Biochemist: The target is the STAS/SEC14 domain-containing protein from a Deltaproteobacteria bacterium.

Its sequence is: MPTRFVEHKGRQIVLMDFSRLQTIEESLVHIEEARRFVAAQPKVMNLRVVVDVTDSPFDNSVIEALQRLADHDRPWVLVSATVGLTPIRTITNRLIAMKSHRKFGRFKDLGRALDWVAEQEGTPEEFPDETD

The starting minibinder is: SEEEEFIRLIQELTNAMNKIQNVFLRIERFFRRRGDIRLARLTRRTRERLERRAARFIERLIREFFQ

Predicted structure:
């Protein structure tokens, strides 16, 4: 199950595992499944979310779908992080996210992302970038 | 507007770069399936180097355009 709850350091975290996919279409399917998963949760801005896109194919359609997912999830999500955005994909995300106000921490390592979202007491003002 | 055109051009460039990165990923996977770890690692390093250089250029263009 690509989108699921995991327990990490005493916190429930929504892991959206879109890593190591073979095709753009797989990414789009999993992104829609993640939207439905979040929509089924109580809308009380309490979710800690990690999105892992490590070594998956990208194009503008995937970035736009991730942005739409982030926009949709906004009233559910307390804090979020991404794993595996490359420098180019980070730039593209920022350009597209000019329509979105949601921010997230950026990490190369899944364990670090999980640690960081678990540690947050609320929505932080500053967001790490540990992608290089 | 001039800003809208610039943003569209940057998005076209990043999309093209992402497509190049996808091909590198497929090449890396090809060598890994064959057990050719040396060439898989070389492909990955080359992908990462190209990606970083392109990102630095694009970030500079954005910075210069918006000052």
């Amino acid at each position: 199950m690509p989108t699921r709850f995991v327990e990490h350091k005493g916190r429930q975290i929504v892991l959206m595992d879109f890593s190591r996919l073979q095709t753009i279409e797989e990414s789009l399917v999993h992104i829609e499944e993640a939207r439905r998963f979040v929509a089924a949760q109580p809308k009380v801005m309490n979710l800690r979310v990690v999105v892992d896109v490590t070594d998956s194919p990208f194009d503008n359609s995937v970035i736009e779908a991730l942005q739409r997912l982030a926009d949709h999830d906004r009233p559910w999500v307390l804090v979020s992080a991404t794993v595996g955005l490359t420098p180019i994909r980070t730039i593209t995300n920022r350009l597209i996210a000019m329509k979105s106000h949601r921010k997230f921490g950026r990490f190369k390592d899944l364990g670090r992302a999980l640690d960081w979202v678990a540690e947050q007491e609320g929505t932080p003002e500053e967001f790490p970038d540990e992608t290089d | 507007s001039e800003e809208e055109e610039f943003i569209r051009l940057i998005q076209e460039l990043t999309n093209a770069m992402n497509k190049i990165q996808n091909v590198f990923l497929r090449i890396e996977r090809f060598f890994r399936r064959r057990g050719d770890i040396r060439l898989a690692r070389l492909t990955r390093r080359t992908r990462e180097r190209l990606e970083r250089r392109a990102a630095r250029f694009i970030e500079r263009l954005i910075r210069e355009f918006f000052q």

Structural biologist: All the structures and outcomes here are computed predictions, untested by experiment.

Biochemist: Is the first trial, Asn22Ile in the binder's first helix, predicted to gain or lose affinity?

Structural biologist: It is predicted to lose affinity. Asn22 rests against target Pro57 and hydrogen-bonds to the backbone of target Phe58. Isoleucine keeps the proline contact and reaches target Ile24, but its side chain cannot make that bond, which may explain the loss, although contacts also shift elsewhere. The starting design remains the incumbent, the best so far.

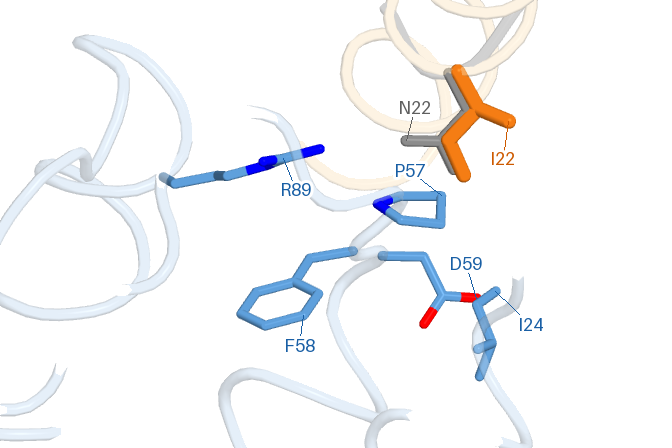
Binder swap Asn22Ile, with the old side chain gray, the new one orange, and target residues including Ile24, Pro57 and Phe58 blue. In every panel, a dashed line is a polar contact in that particular model; a bond that most other predictions lack is treated as absent in the text.

Biochemist: What is the predicted binding consequence of Arg52Lys, in the binder's second helix?

Structural biologist: None. Arginine only grazes target Pro87, and lysine only grazes target Asp132. The swap preserves the charge at what looks like a peripheral position, and the incumbent stays.

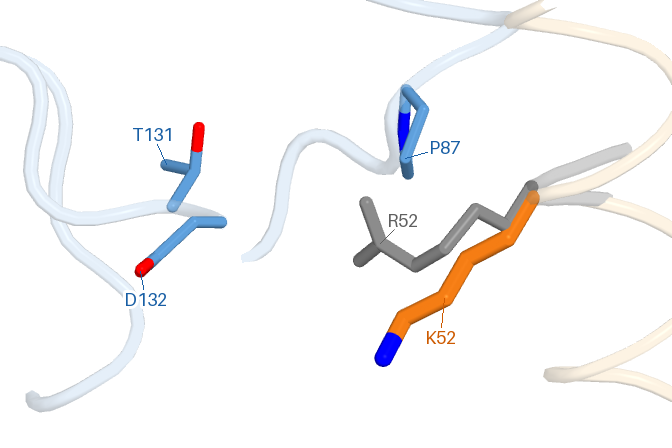
Arg52Lys beside target Pro87, Thr131 and Asp132.

Biochemist: Any predicted binding penalty or bonus from Glu51Pro, next door?

Structural biologist: A large penalty. Binder Glu51 lies against target Thr86, Pro87 and Ile88, hydrogen-bonding to Thr86 and the Ile88 backbone. A target helix begins there, and the exposed amides at such sites generally welcome a carboxylate. Proline retains only contact with Ile88 and may distort its own helix. Binder Asn18 also loses its bond to target Arg89.

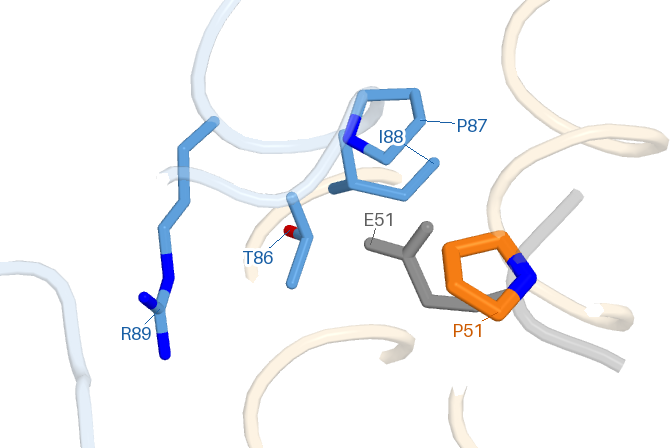
Glu51Pro beside target Thr86, Pro87 and Ile88.

Biochemist: What is the expected binding outcome of Glu51Trp?

Structural biologist: Probably diminished binding. Tryptophan touches target Ile88 but loses glutamate's hydrogen bonds. Binder Gln21 picks up a bond to target Thr86, while the salt bridge from binder Arg47 to target Asp55 disappears. The large ring seems a poor substitute for the carboxylate.

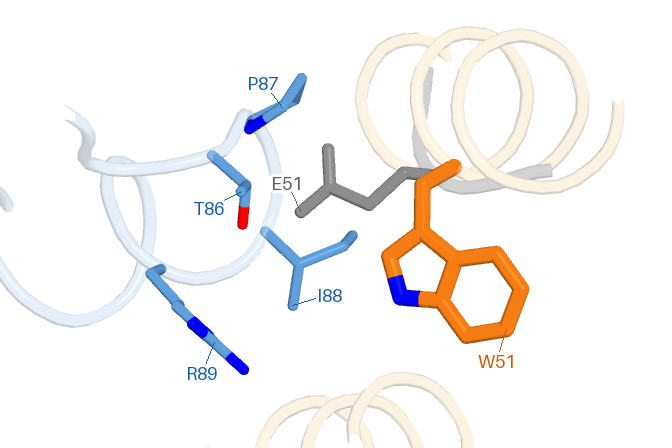
Glu51Trp with target residues Thr86 through Arg89.

Biochemist: Is Asn22Met predicted to gain or lose affinity?

Structural biologist: It is expected to lose affinity. Like isoleucine, methionine lies against target Ile24 and Pro57 and gives up the bond to the Phe58 backbone. Binder Asn18 also lets go of target Arg89. Even with a flexible side chain, extra nonpolar contact apparently fails to repay the lost bonding.

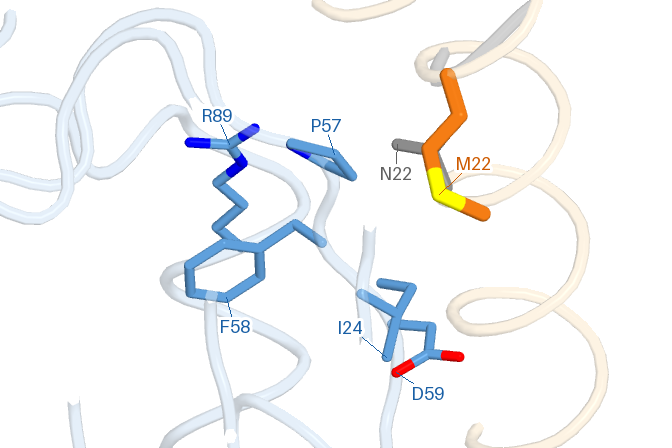
Asn22Met beside target Ile24, Pro57 and Phe58.

Biochemist: Give me a verdict on the predicted effect on binding of Asn18Ser, in the first helix.

Structural biologist: None. Binder Asn18 contacts target Phe58 and hydrogen-bonds to Arg89, whereas the shorter serine merely brushes target Phe58, Asp59 and Ile88. That suggests asparagine's interactions bring little net benefit here. The incumbent is unchanged.

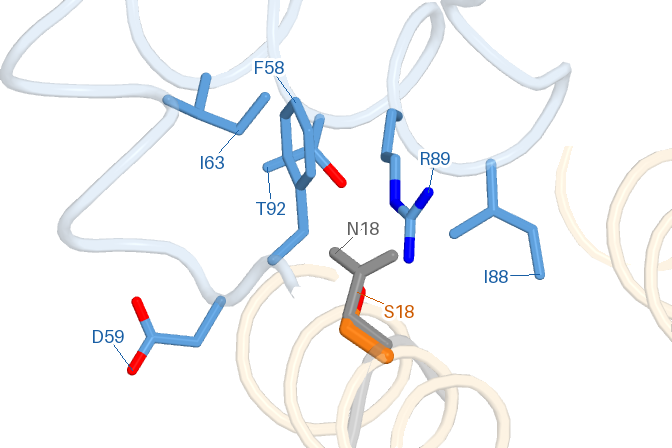
Asn18Ser among target Phe58, Asp59, Ile88 and Arg89.

Biochemist: Does Glu51Tyr bring a binding penalty or a bonus in the predictions?

Structural biologist: A penalty. Tyrosine keeps contact with target Ile88, but the bonds to that residue's backbone and to target Thr86 are gone. Its hydroxyl, at the far end of a rigid ring, is presumably poorly placed to replace them.

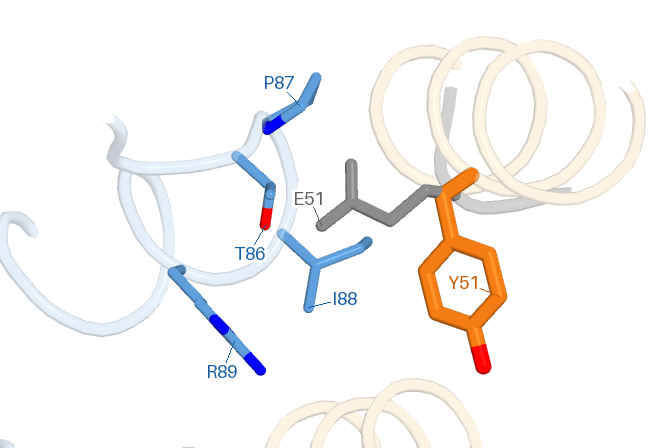
Glu51Tyr beside target Thr86, Pro87 and Ile88.

Biochemist: What should we expect from Glu59Pro, farther along the second helix?

Structural biologist: Weaker binding is predicted. Binder Glu59 leans on target Ile91 and forms a salt bridge with Arg94. Proline keeps only the Ile91 contact, and contacts rearrange around binder Thr14, Asn18 and Ala54. Either the missing bridge or proline's disruption of the helix could be responsible.

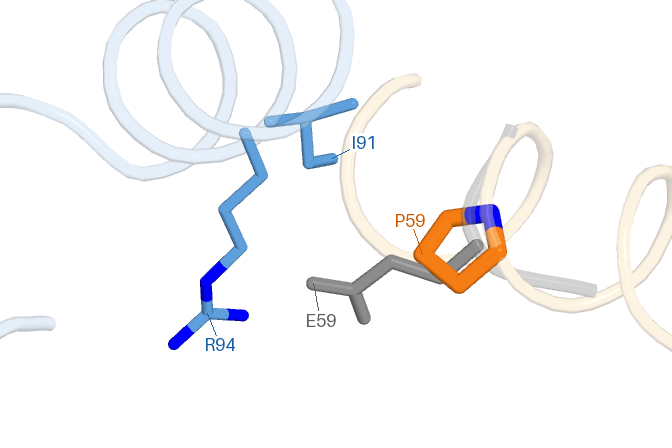
Glu59Pro beside target Ile91 and Arg94.

Biochemist: Would Asn22Tyr be expected to gain or lose affinity?

Structural biologist: Likely to lose it. Tyrosine meets target Ile24 and Pro57 and bonds to the backbone of target Gln22 in place of Phe58. The bridge from binder Glu59 to target Arg94 also drops out. A hydrogen bond to a different spot does not seem to replace asparagine's.

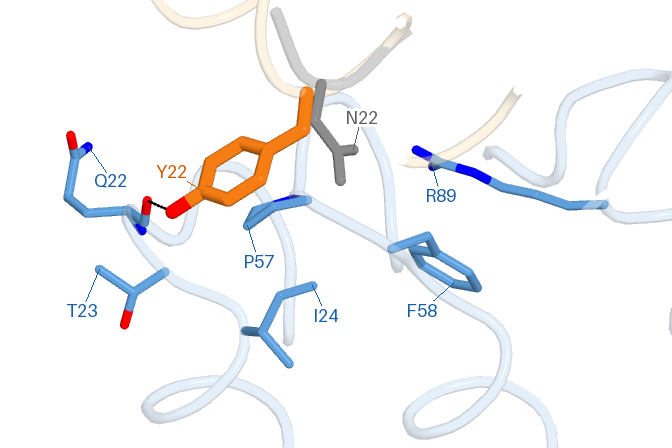
Asn22Tyr with target Gln22, Ile24, Pro57 and Phe58.

Biochemist: Describe the modelled binding consequence of Glu59Leu.

Structural biologist: None. Leucine preserves the contact with target Ile91 and gives up the salt bridge to Arg94. The bridge therefore looks dispensable, and proline's cost at this position more plausibly comes from its effect on the backbone. The starting design is still the incumbent.

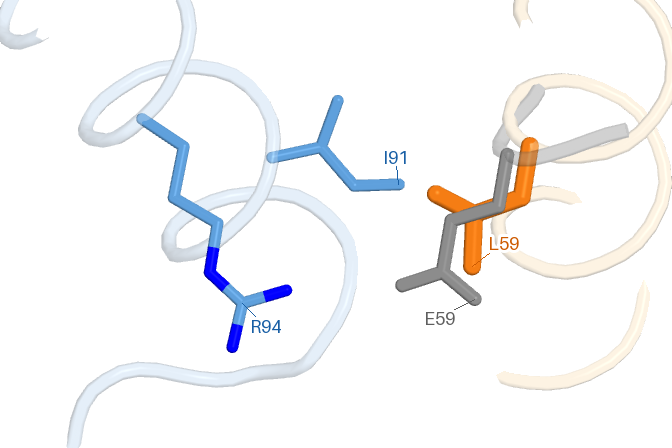
Glu59Leu beside target Ile91 and Arg94.

Biochemist: Any predicted binding penalty or bonus from Gln11Leu, in the first helix?

Structural biologist: A bonus. Binder Gln11 only skims target Asn60, Leu95 and Ile96. Leucine settles against target Thr92, Leu95 and Ile96, while its backbone hydrogen-bonds to Asn60. This face of the target helix is largely nonpolar, so a hydrophobic side chain probably covers it better. The Leu11 design becomes the incumbent.

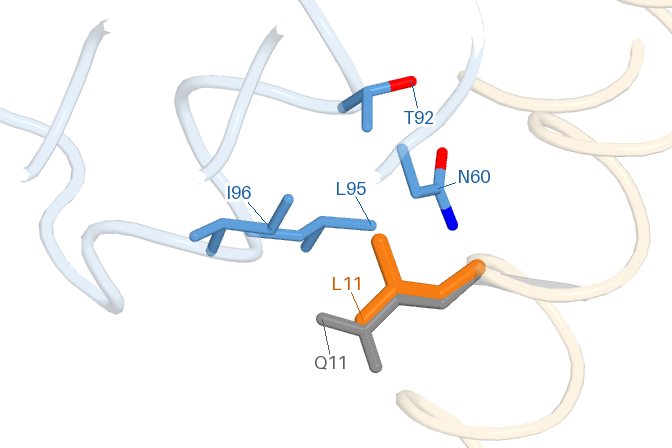
Gln11Leu among target Asn60, Thr92, Leu95 and Ile96.

Biochemist: On that background, what is the expected outcome of Glu51Arg?

Structural biologist: Probably greatly diminished binding. The variant cannot be placed on the target with confidence, so there are no new contacts to interpret. Glutamate bonds to target Thr86 and the Ile88 backbone, and my inference is that a long, positive side chain is badly matched to the start of that helix.

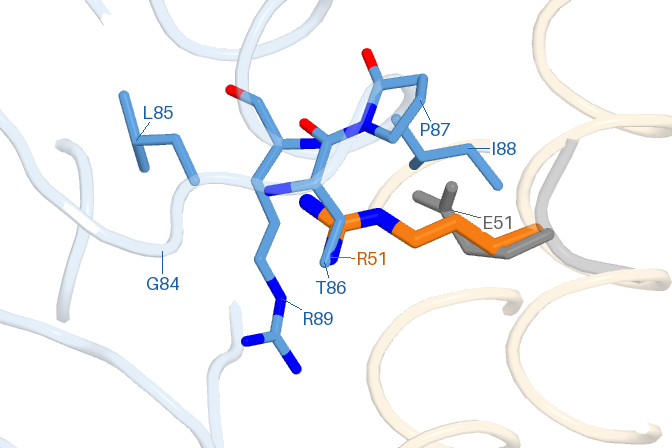
Glu51Arg laid onto the earlier design's pose, near target Thr86, Pro87 and Ile88.

Biochemist: Assess whether Glu51Asp is expected to gain or lose affinity.

Structural biologist: It is predicted to gain affinity. Aspartate keeps the bonds to target Thr86 and the Ile88 backbone and still nestles against Pro87 and Ile88. Binder Ala54 now touches Ile88 too. Holding the same carboxylate on a shorter, less flexible side chain may allow a snugger fit. Asp51 joins Leu11 in the incumbent.

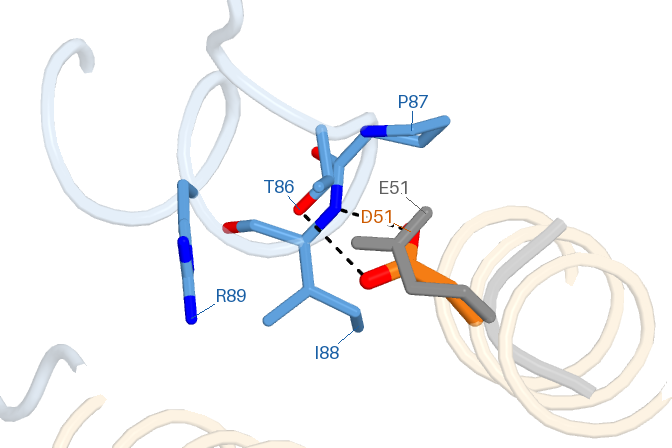
Glu51Asp beside target Thr86, Pro87 and Ile88.

Biochemist: Briefly, what is the predicted binding consequence of Asp51Lys?

Structural biologist: A steep decline. As with arginine, no reliable bound arrangement emerges. Lysine's charged amine cannot accept hydrogen bonds as aspartate can at target Thr86 and the Ile88 backbone, and the start of a helix generally disfavors positive charge. That is a plausible cause, though there are no contacts to confirm it.

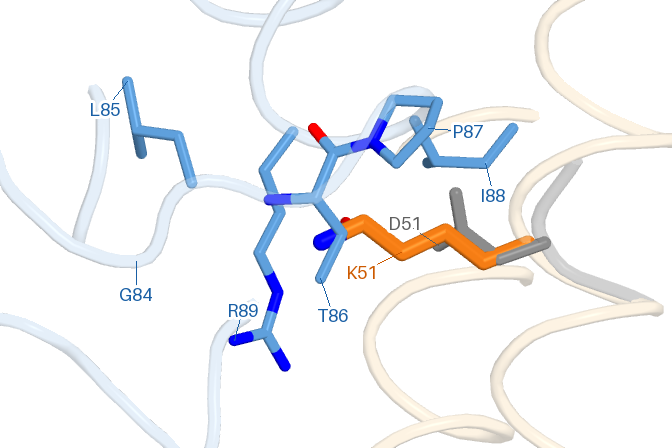
Asp51Lys laid onto the earlier design's pose, near target Thr86, Pro87 and Ile88.

Biochemist: Is a binding penalty or a bonus expected from Asn22Lys?

Structural biologist: A penalty. Lysine stays against target Pro57 but loses the Phe58 backbone bond, and a new bond from binder Arg29 to target Gln22 apparently fails to compensate. Isoleucine, methionine, tyrosine and lysine all forfeit that backbone bond, which points to it as the reason asparagine is preferred.

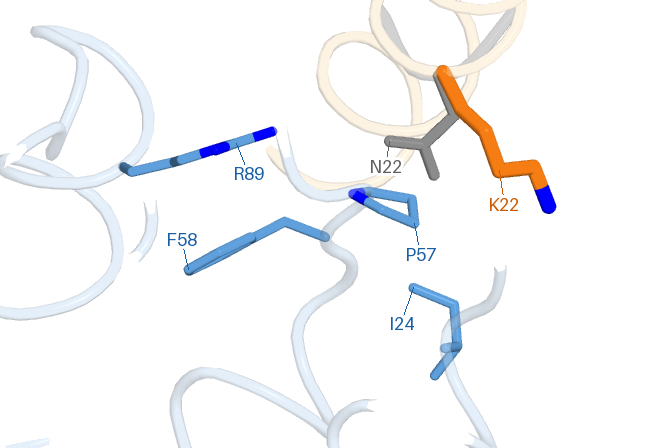
Asn22Lys beside target Ile24, Pro57 and Phe58.

Biochemist: What binding outcome is expected for Leu25Arg, also in the first helix?

Structural biologist: Probably diminished binding. Binder Leu25 covers the target loop at Asp55, Ser56 and Pro57. Arginine loses the Pro57 contact and brings its positive charge near target Arg89, so repulsion and poorer packing may both contribute. Elsewhere, binder Arg29 gains a bond to target Gln22, while binder Leu11 slips off target Ile96.

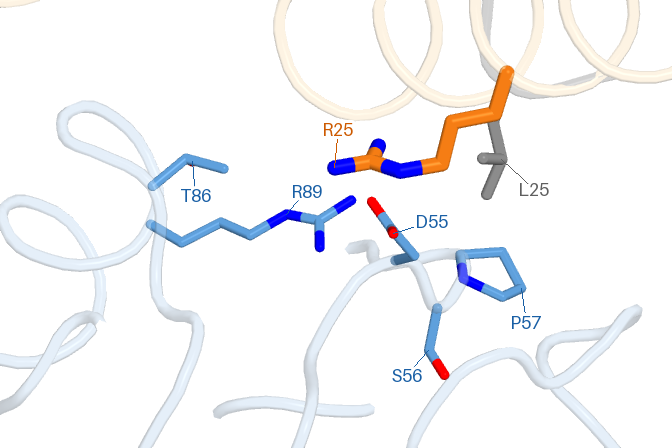
Leu25Arg with target Asp55, Ser56, Pro57 and Arg89.

Biochemist: Is the predicted affinity likely to rise or fall with Asn18Met?

Structural biologist: Likely to rise. Methionine gives up the bond to target Arg89, keeps contact with Phe58, and also reaches target Asp59, Asn60, Ile63 and Thr92. Serine already suggests that the bond is expendable, and a long, flexible, nonpolar side chain seems to fill this space better than either polar one. The incumbent now carries Leu11, Met18 and Asp51.

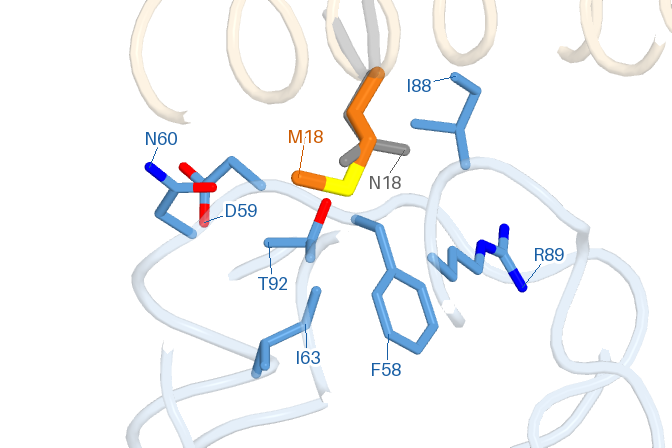
Asn18Met among target Phe58, Asp59, Asn60, Ile63 and Thr92.

Biochemist: What is the predicted binding consequence of Asn15Asp, a helical turn away?

Structural biologist: None. Like asparagine, aspartate sits against target Asn60 and bonds to its backbone. Its negative charge lands near target Asp59, and binder Met18 loses touch with target Ile63, but neither change seems to cost much. The incumbent keeps Asn15.

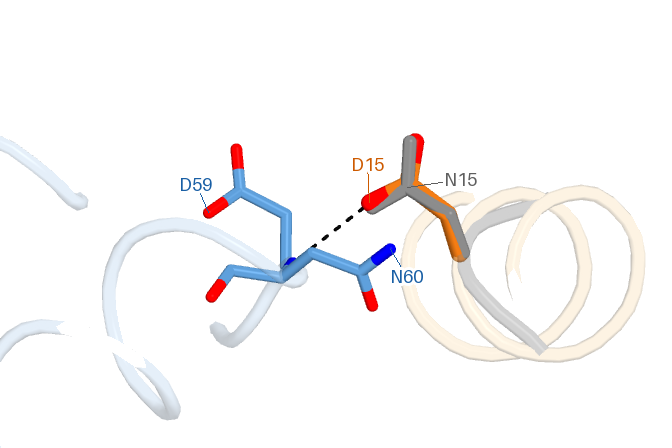
Asn15Asp beside target Asp59 and Asn60.

Biochemist: Which design comes out best overall?

Structural biologist: The one combining Gln11Leu, Asn18Met and Glu51Asp. It is predicted to bind far better than the starting design, and its interface is modelled with confidence.

Its sequence is: SEEEEFIRLILELTNAMMKIQNVFLRIERFFRRRGDIRLARLTRRTRERLDRRAARFIERLIREFFQ

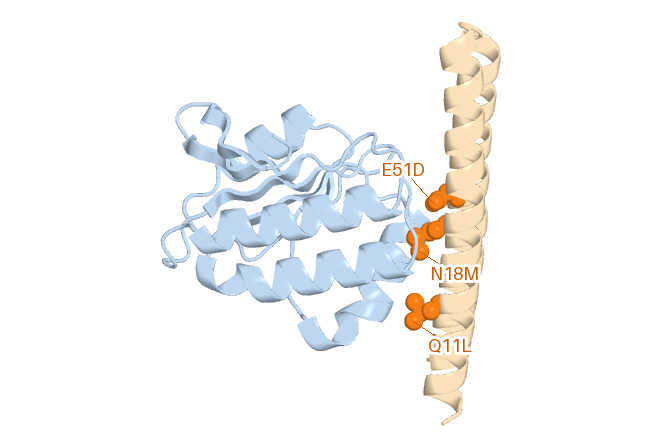
The whole final complex, with the target pale blue, the binder pale orange, and the changed side chains Leu11, Met18 and Asp51 as orange spheres.

Biochemist: So what does this target want from a binder?

Structural biologist: The predictions favor well-placed polar groups facing the target's backbone, combined with nonpolar packing. Binder position 51 is the most sensitive of those tried. It favors a carboxylate, preferably aspartate, to engage target Thr86 and the Ile88 backbone. Position 22 favors asparagine, apparently for its bond to the target Phe58 backbone.

Hydrophobic side chains are favored at binder positions 11, 18 and 25: leucine against target Leu95 and Ile96, methionine among Phe58, Ile63 and Thr92, and leucine over Asp55 to Pro57, respectively. Trading asparagine's hydrogen bond for methionine's packing thus helps at 18 and hurts at 22, so each bond needs judging in its own setting.

The modelled interface also has binder Arg44 and Arg47 pairing with target Asp55, binder Thr14 and Arg29 supplying hydrogen bonds, and binder Ile10, Ile58 and Ile62 covering target Ile91 and Leu95, though no swap tests their importance. The binder tolerates aspartate at 15, lysine at 52 and leucine at 59 without benefit.

Above all, the predictions favor avoiding positive charge or proline at binder position 51. They also argue against aromatic rings there, hydrophobic or long replacements for Asn22, arginine at 25 and proline at 59.